User: How can a nanobody grip a surface where oily side chains lie among positive charges and exposed backbone? The target is a DUF1902 domain-containing protein from the Burkholderia cepacia complex.

Target sequence: MGHDRASLVKVTIKREDGMLFAKSADLEGLFVCAATNEQLSKRLMQAIAKLASFTSGVEVRVDPVLEGGATASDRPIDKFIVHYAAA

Starting nanobody: QVQLVESGGGLVQPGGSLRLSCAASGFTISTYLMAWFRQAPGKEREGVSWLSPIDGRTTYVDSVKDRFTISRHNANNTVYLQMNMLKPEDTAIYYCAASILAGPITFAPFYDYWGQGTQVTVSS

Co-folded model of the target and the binder:
Amino acid sequence: MGHDRASLVKVTIKREDGMLFAKSADLEGLFVCAATNEQLSKRLMQAIAKLASFTSGVEVRVDPVLEGGATASDRPIDKFIVHYAAA
Amino acid sequence: QVQLVESGGGLVQPGGSLRLSCAASGFTISTYLMAWFRQAPGKEREGVSWLSPIDGRTTYVDSVKDRFTISRHNANNTVYLQMNMLKPEDTAIYYCAASILAGPITFAPFYDYWGQGTQVTVSS
Repeated sequence: MGHDRASLVKVTIKREDGMLFAKSADLEGLFVCAATNEQLSKRLMQAIAKLASFTSGVEVRVDPVLEGGATASDRPIDKFIVHYAAA
Repeated sequence: QVQLVESGGGLVQPGGSLRLSCAASGFTISTYLMAWFRQAPGKEREGVSWLSPIDGRTTYVDSVKDRFTISRHNANNTVYLQMNMLKPEDTAIYYCAASILAGPITFAPFYDYWGQGTQVTVSS
């Protein structure tokens, strides 16, 4: 019962000069760039998995948090659940 | 299919110049962290220069600062490394690399794509 765990990663996203930039205080080193909301969401899941797995030493699974009818095409996904495998 | 192809390496005398090119295909470089790494004989692969997709800022390892310049041409999807005032210690295989993750710039395992490398030899 204490083998698996999950954490919330909140992402701050801004748009500059037609590009999207994302970072997070919850995951040091997360800094991702993309041209569209959909590309950003896909890249964030990949990058969060990469960083979280490296720092924890275990495999992880990343799921987006979908809030109130929002979709990746309407606005970027800015919250993710990271599930850590038991060590 | 994604590919990075370096060119422009060769033999040059100390004090000389070379310009390396890295042609990308299968993806658009404008939203990637683009970097040059090098590996000298018997040494670990080390980062040399970085070009951020976020603000276009360039970063260099201290040993090449003011001698090397990284740049890109988005229209031809190519990154360059202009190397001036070359020294024997610059002798290495130079690799082009690309990452969606722009934060941990020096950590080679986080780079998504790598070229095959081009040899630069600086010798009298």

Reply: It has to cover the nonpolar patches while giving the polar groups partners. All structures and binding outcomes here are predictions, with no affinity measurements behind them. Numbering is sequential along each chain, not by an antibody scheme.

The target offers a helix bearing Arg43, Ala47, Lys50, Leu51 and Phe54, beside strand and loop residues including Phe21, Leu30, Phe31 and Cys33. The binder's CDR1 reaches Arg43 and Cys33, its CDR2 meets Phe21, Phe31 and Cys33, and its CDR3 spans the helix and loop.

User: What happens with I100S and A102P in CDR3?

Reply: The pair is computed to be strongly unfavorable, and no reliable complex emerges. In the starting binder, Ile100 rests against target Arg43, and Ala102 forms a backbone hydrogen bond with target Phe31. Serine offers less nonpolar surface and proline has no amide hydrogen to donate, so either could be responsible.

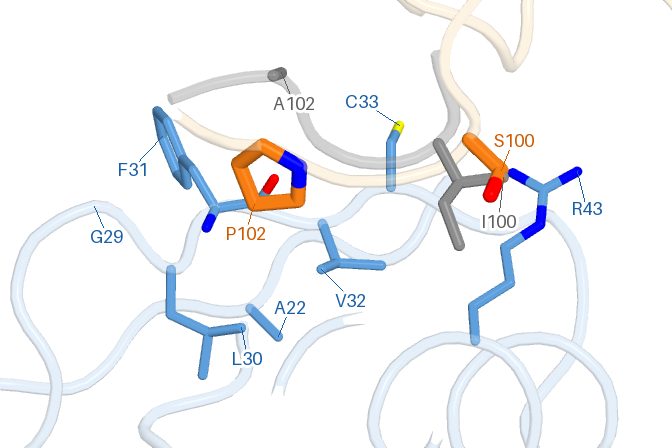
I100S and A102P overlaid on the earlier pose near target Phe31 and Arg43, with old side chains gray, new ones orange and target residues blue. In every panel, a dashed line is a polar contact in that particular model; a bond that most other predictions lack is treated as absent in the text.

User: What about I54V in CDR2 with F110L in CDR3?

Reply: This candidate is expected to enhance affinity and becomes the current lead. Val54 still touches target Phe21 and Phe31. Leu110 keeps the backbone hydrogen bond to target Lys50 and the contacts with Lys50, Leu51 and Phe54, while binder Ile100 now also reaches target Ala47. Smaller hydrophobic side chains may settle more closely, though neither substitution can be credited alone.

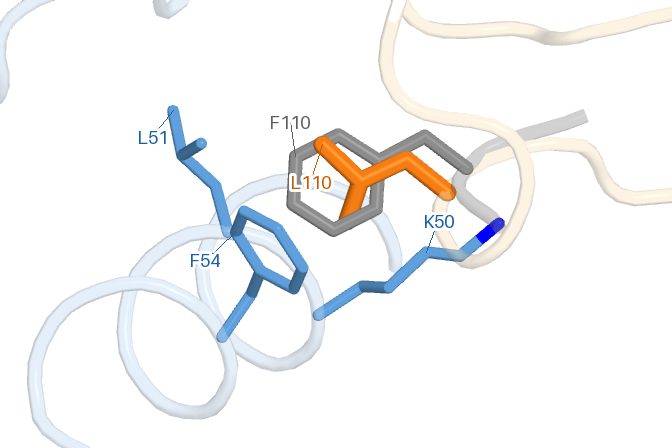
F110L beside target Lys50, Leu51 and Phe54.

User: How do A102Y and L110Q in CDR3 fare?

Reply: They are expected to reduce affinity sharply, and the binder's placement becomes uncertain. Tyrosine may crowd the spot where Ala102 meets target Phe31, and glutamine brings a polar amide to the largely nonpolar surface that Leu110 covers. Their effects cannot be separated.

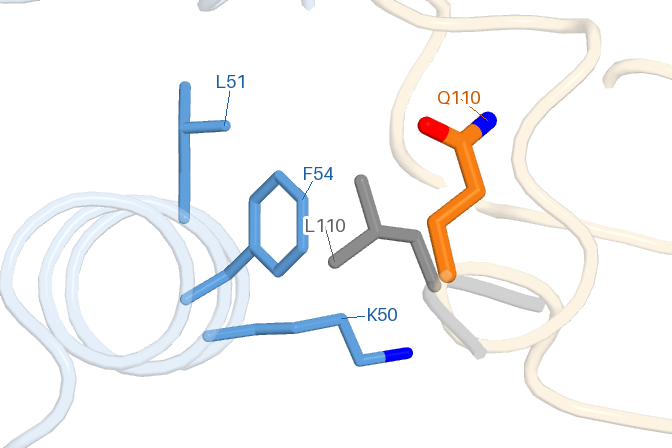
L110Q with target Lys50, Leu51 and Phe54.

User: And P109A, also in CDR3?

Reply: It is computed to be favorable, so the current lead now carries I54V, F110L and P109A. Alanine touches target Phe54 just as proline does, leaving the gain unexplained by contacts. Removing the ring may let the loop relax against the helix.

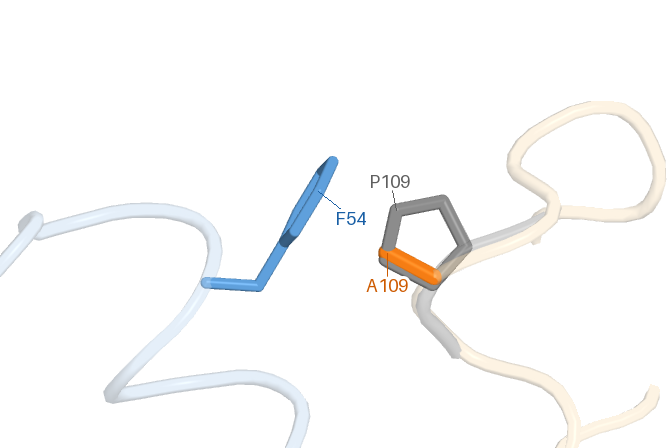
P109A next to target Phe54.

User: What does T31S do in CDR1?

Reply: A large drop in affinity is expected. Serine retains threonine's backbone and side-chain hydrogen bonds to target Arg43 but loses contact with target Cys33 and Ala34. Binder Ile100 picks up target Gln46, evidently without compensating. Threonine's methyl group seems to supply a fit that the hydroxyl alone cannot.

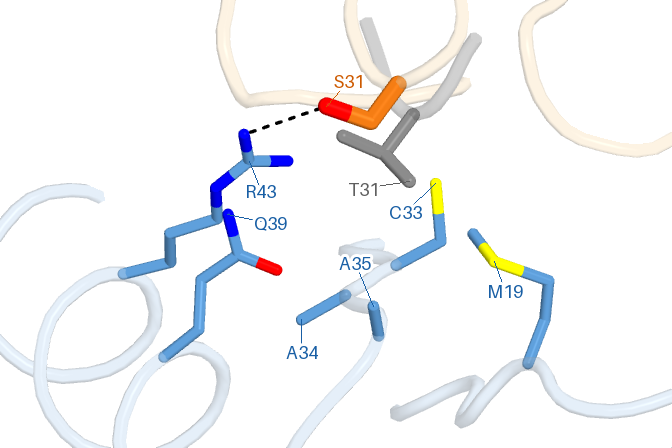
T31S among target Cys33, Ala34 and Arg43.

User: Suppose CDR3 takes F107M and D112Y.

Reply: That combination is computed to be highly unfavorable. Met107 stays against target Phe54. Tyr112 gives up aspartate's salt bridge with target Lys50, instead touching Gln46 and Lys50 and hydrogen bonding to the target backbone at Gln46 and Ala47. Binder Thr31 also loses target Cys33 and Ala34, and Leu110 loses its hydrogen bond. The missing charge pair is a plausible cause, though not an isolated one.

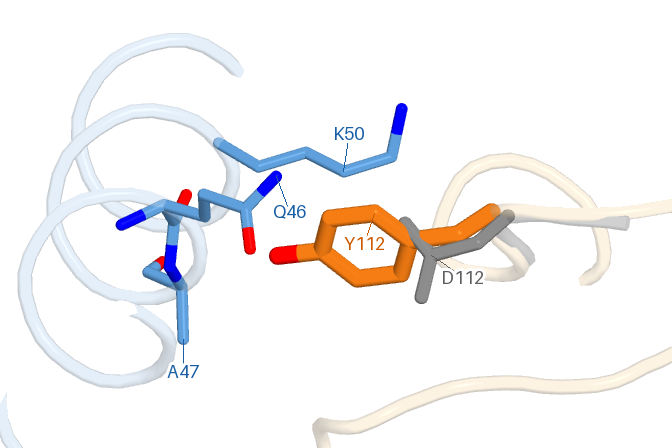
D112Y near target Gln46, Ala47 and Lys50.

User: How does V54Y in CDR2 compare?

Reply: Predicted affinity is essentially unchanged, and the current lead keeps valine. Tyrosine preserves the contact with target Phe21 and extends to hydrogen bond with target Glu16. That bond may merely replace ones both groups could make with water.

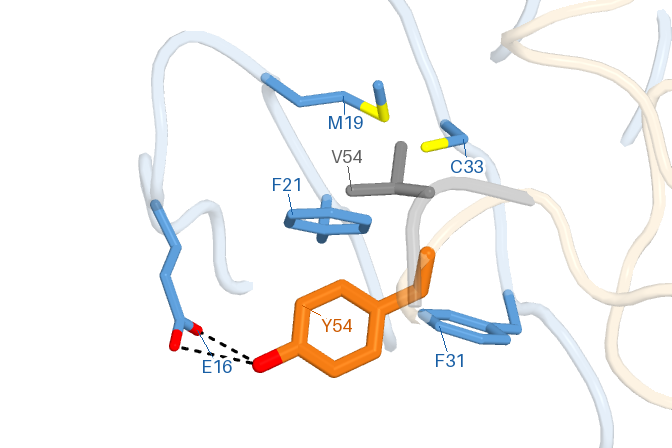
V54Y with target Glu16, Phe21 and Phe31.

User: What comes of T31E in CDR1 plus P104G in CDR3?

Reply: Together they are expected to reduce affinity greatly. Glu31 forms a salt bridge with target Arg43 and a hydrogen bond with Gln39, but leaves Cys33 and Ala34. Gly104 loses proline's contact with target Gly29 and probably loosens the loop. Binder Ile100 also slips off target Arg43, Leu101 leaves Leu51, and Leu110 loses its bond to Lys50. The new charge pair apparently cannot offset these losses.

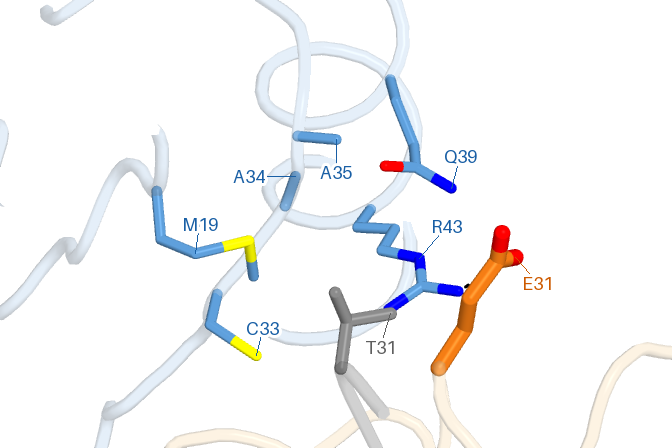
T31E beside target Cys33, Gln39 and Arg43.

User: What if T31R in CDR1 accompanies L110F in CDR3?

Reply: The result is computed to be very unfavorable, with no dependable binding geometry. Arginine would put a long, positive side chain where Thr31 bonds to target Arg43, inviting repulsion. Restoring phenylalanine in place of Leu110, beside target Lys50 and Phe54, may add to the cost.

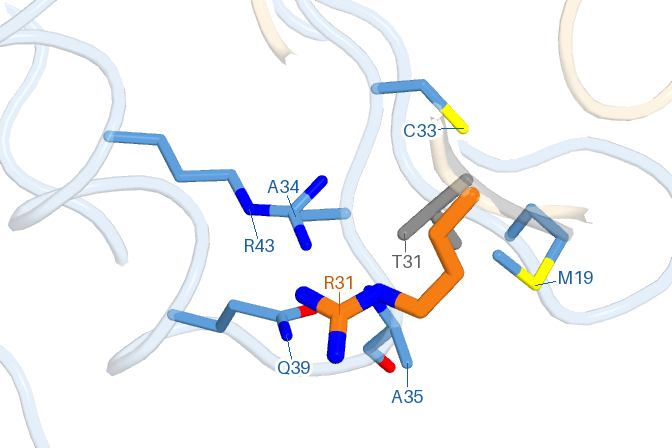
T31R superposed on the earlier pose near target Cys33, Ala34 and Arg43.

User: Does A102S in CDR3 make a difference?

Reply: It is computed to be about neutral, so alanine stays. Serine maintains both the backbone hydrogen bond and the close contact with target Phe31. A main-chain bond needs no particular side chain, which probably explains the tolerance.

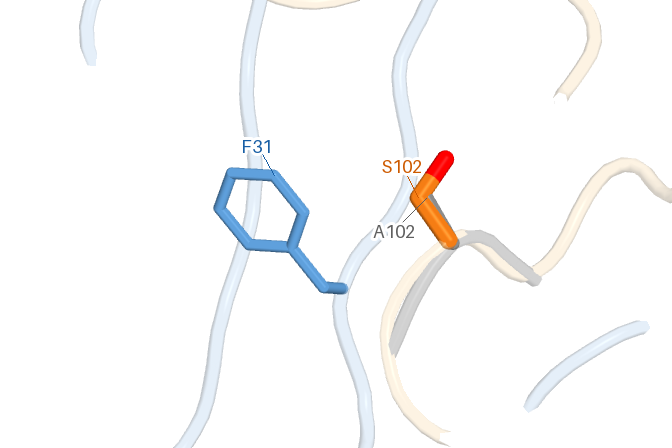
A102S against target Phe31.

User: How about L101I and L110E in CDR3?

Reply: Affinity is expected to fall steeply, and the prediction settles on no trustworthy arrangement. In the current lead, Leu101 lies against target Leu30 and Leu51, where isoleucine's earlier branch may fit poorly. Glutamate at binder position 110 might pair with target Lys50, but would also bring charge close to Phe54. Either substitution could disrupt the fit.

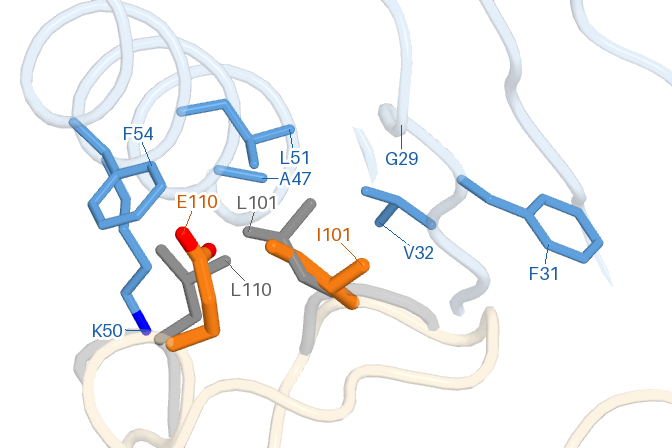
L101I and L110E with target Phe31, Lys50, Leu51 and Phe54.

User: What is the effect of I100L in CDR3?

Reply: It is expected to reduce affinity. Leucine still touches target Arg43 but trades Ala47 for Gln46. Since the two side chains are isomers, shape is the likely cause, with isoleucine better matching the helix near Ala47.

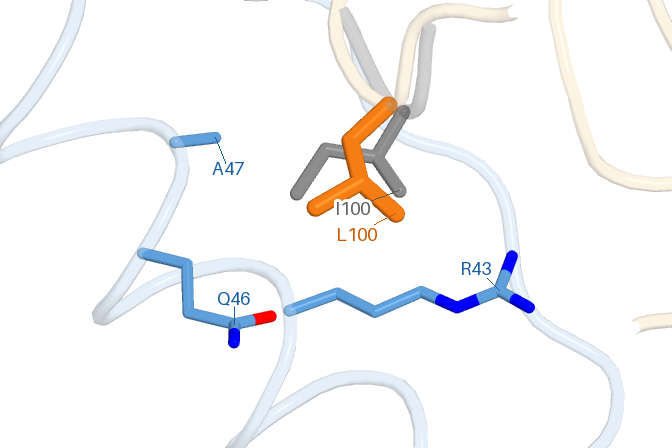
I100L alongside target Arg43, Gln46 and Ala47.

User: And I100P with F107T in the same loop?

Reply: This candidate is computed to be markedly unfavorable. Pro100 only grazes target Phe31, Val32, Cys33 and Arg43, and no longer meets Ala47, while Thr107 remains against Phe54. Binder Gly103 gains a backbone bond with target Gly29 and Pro104 reaches Leu51, but Thr31 loses Ala34 and Leu110 loses its bond to Lys50. The loop seems to rearrange into a poorer fit, through either substitution or both.

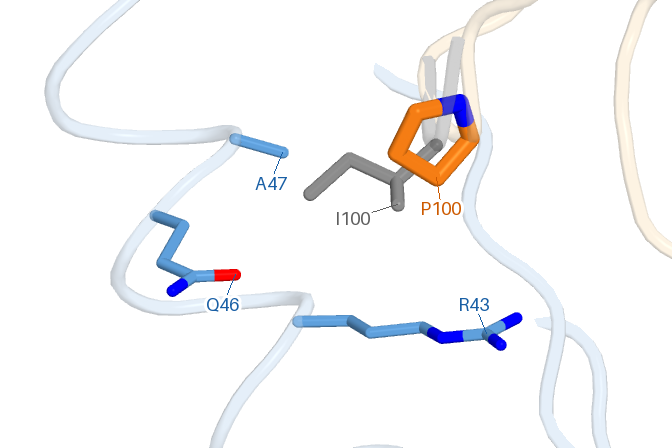
I100P by target Arg43, Gln46 and Ala47.

User: Where does V54M in CDR2 land?

Reply: It is computed to be unfavorable. Methionine adds target Met19 to the Phe21 contact, but binder Thr31 loses target Cys33, Leu101 loses Leu51, and Leu110 touches Leu51 while losing its bond to Lys50. Size alone is an unlikely explanation, since tyrosine is tolerated. Methionine may instead nudge the whole binder out of position.

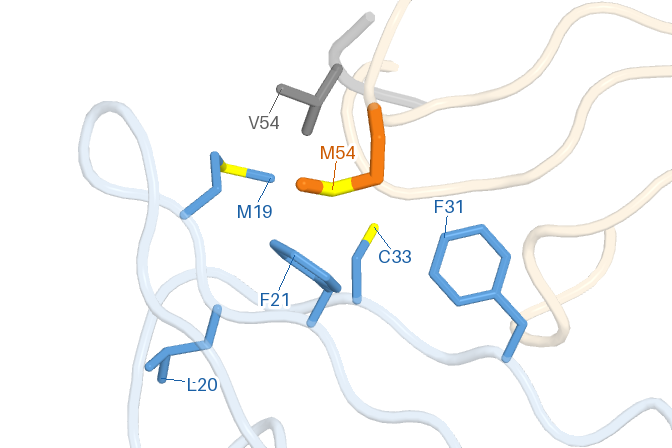
V54M near target Met19, Phe21 and Phe31.

User: What follows from T31L in CDR1?

Reply: Reduced affinity is expected. Leucine keeps the backbone bond to target Arg43, but has no hydroxyl for the side-chain bond and misses Cys33 and Ala34. Binder Leu101 also leaves target Leu51, and Leu110 loses its bond to Lys50. Taken with serine, this suggests that threonine's compact, branched shape matters here.

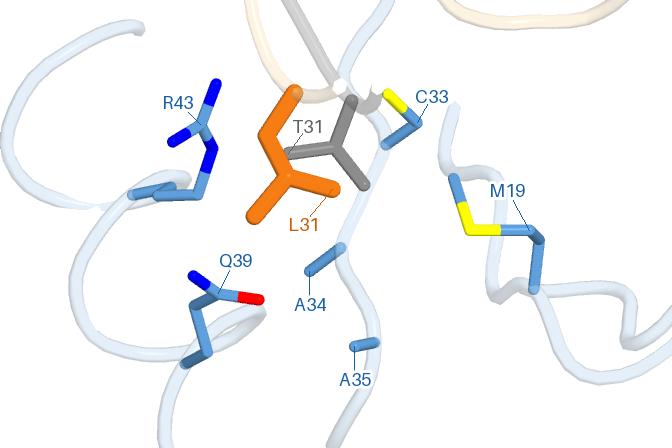
T31L with target Cys33, Ala34 and Arg43.

User: How does L110I in CDR3 turn out?

Reply: The substitution is computed to be strongly unfavorable. The backbone bond to target Lys50 survives, but the side chain no longer rests on Lys50 or Phe54. Branching nearer the backbone probably keeps isoleucine from covering the surface that leucine reaches.

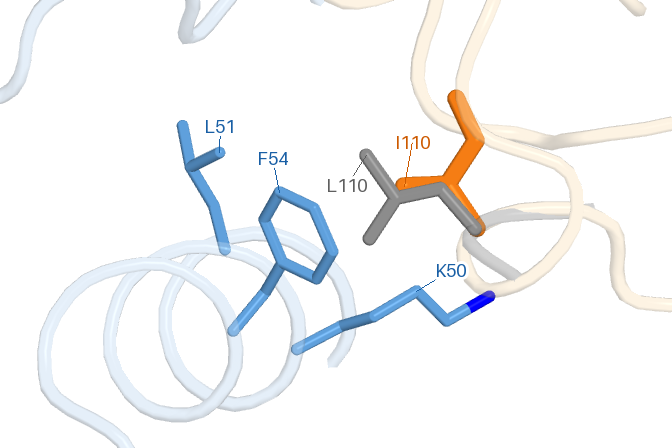
L110I facing target Lys50, Leu51 and Phe54.

User: What about L101F and L110F in CDR3?

Reply: They are expected to reduce affinity substantially. Phe101 moves from target Leu30 and Leu51 to Ala47 and Lys50, and Phe110 retains only the backbone bond to Lys50. Binder Tyr32 gains a hydrogen bond to target Arg43, while Thr31 loses its backbone bond there and its Ala34 contact. Phe110 sits well against the helix in the starting design, so the two rings together may be crowding the interface.

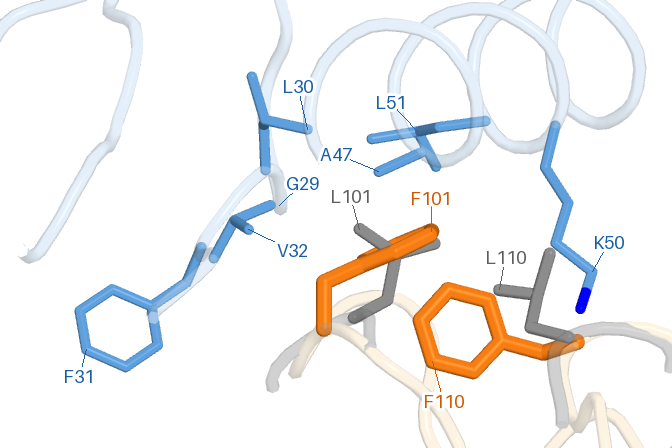
L101F and L110F among target Leu30, Ala47, Lys50 and Leu51.

User: And T31N in CDR1 with L110F in CDR3?

Reply: The pair is computed to be highly unfavorable, leaving the docking unresolved. Asparagine can hydrogen bond, but lacks the branched shape with which Thr31 fits target Cys33 and Ala34. Phenylalanine again replaces Leu110 at the helix, so the loss cannot be assigned to either alone.

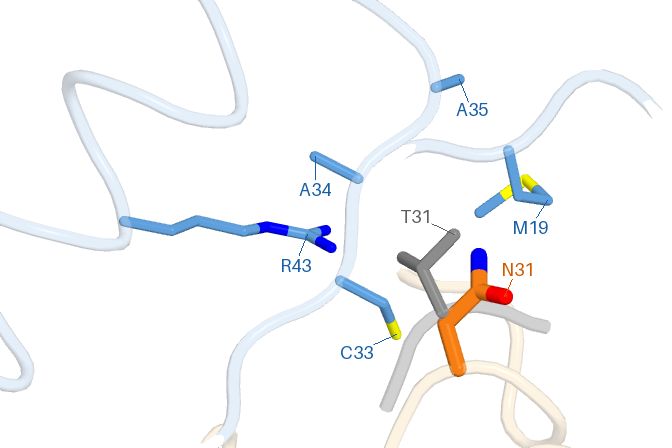
T31N beside target Cys33, Ala34 and Arg43.

User: What do D55G in CDR2 and A102L in CDR3 do?

Reply: They are expected to enhance affinity, and both enter the current lead. Leu102 preserves the backbone bond and contact with target Phe31 while extending over Val32 and Cys33. Neither aspartate nor glycine at binder position 55 makes a lasting target contact. Leucine's added nonpolar coverage is the visible explanation, but glycine could help indirectly through loop shape or charge removal.

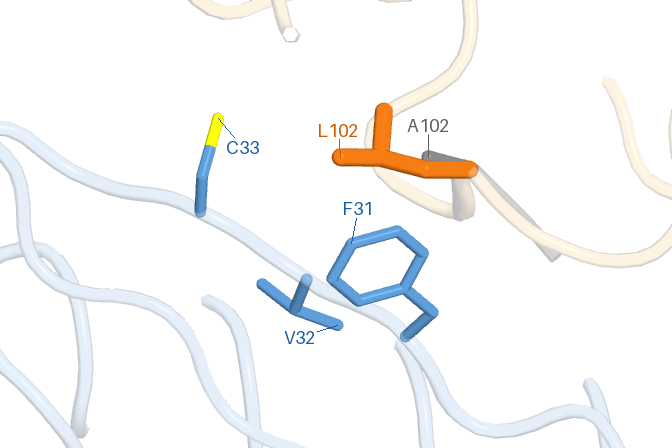
A102L with target Phe31, Val32 and Cys33.

User: Which design comes out best overall, and what does this target want?

Reply: The best carries I54V, D55G, A102L, P109A and F110L. It is expected to enhance affinity greatly over the starting nanobody, and its interface is predicted with confidence.

Final sequence: QVQLVESGGGLVQPGGSLRLSCAASGFTISTYLMAWFRQAPGKEREGVSWLSPVGGRTTYVDSVKDRFTISRHNANNTVYLQMNMLKPEDTAIYYCAASILLGPITFAALYDYWGQGTQVTVSS

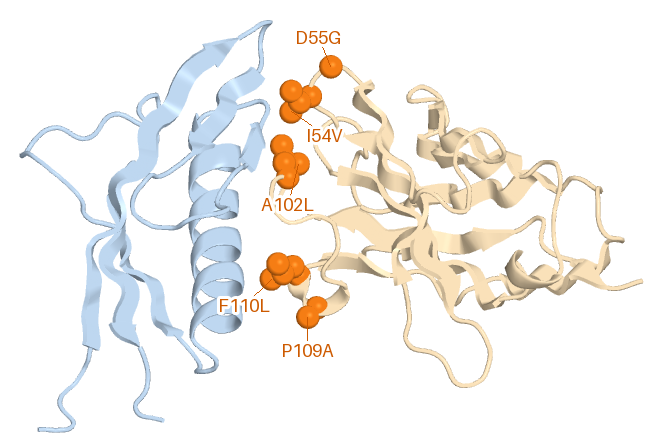
The final complex, with the target pale blue, the binder pale orange and side chains that differ from the start as orange spheres.

The predictions favor closely fitted hydrophobic side chains around a few polar anchors. In CDR1, they favor Thr31, which bonds to target Arg43 while nestling against Cys33. In CDR2, Val54 suffices against target Phe21 and Phe31, with tyrosine tolerated and methionine disfavored.

In CDR3, they favor Ile100 against target Arg43 and Ala47, Ala109 beside Phe54, and Leu110 across Lys50, Leu51 and Phe54. Binder position 102 keeps a backbone bond to target Phe31, and the best design fills it with leucine. Leu101 on target Leu30 and Leu51, Phe107 on target Phe54, and the Asp112 salt bridge to target Lys50 all look worth keeping, although they are only changed in pairs.

The predictions argue against replacing Thr31 or swapping leucine and isoleucine at binder positions 100 and 110. Less directly, they discourage proline at 100 or 102 and polar side chains at 110. A new hydrogen bond or salt bridge is not expected to pay off when the surrounding fit is lost.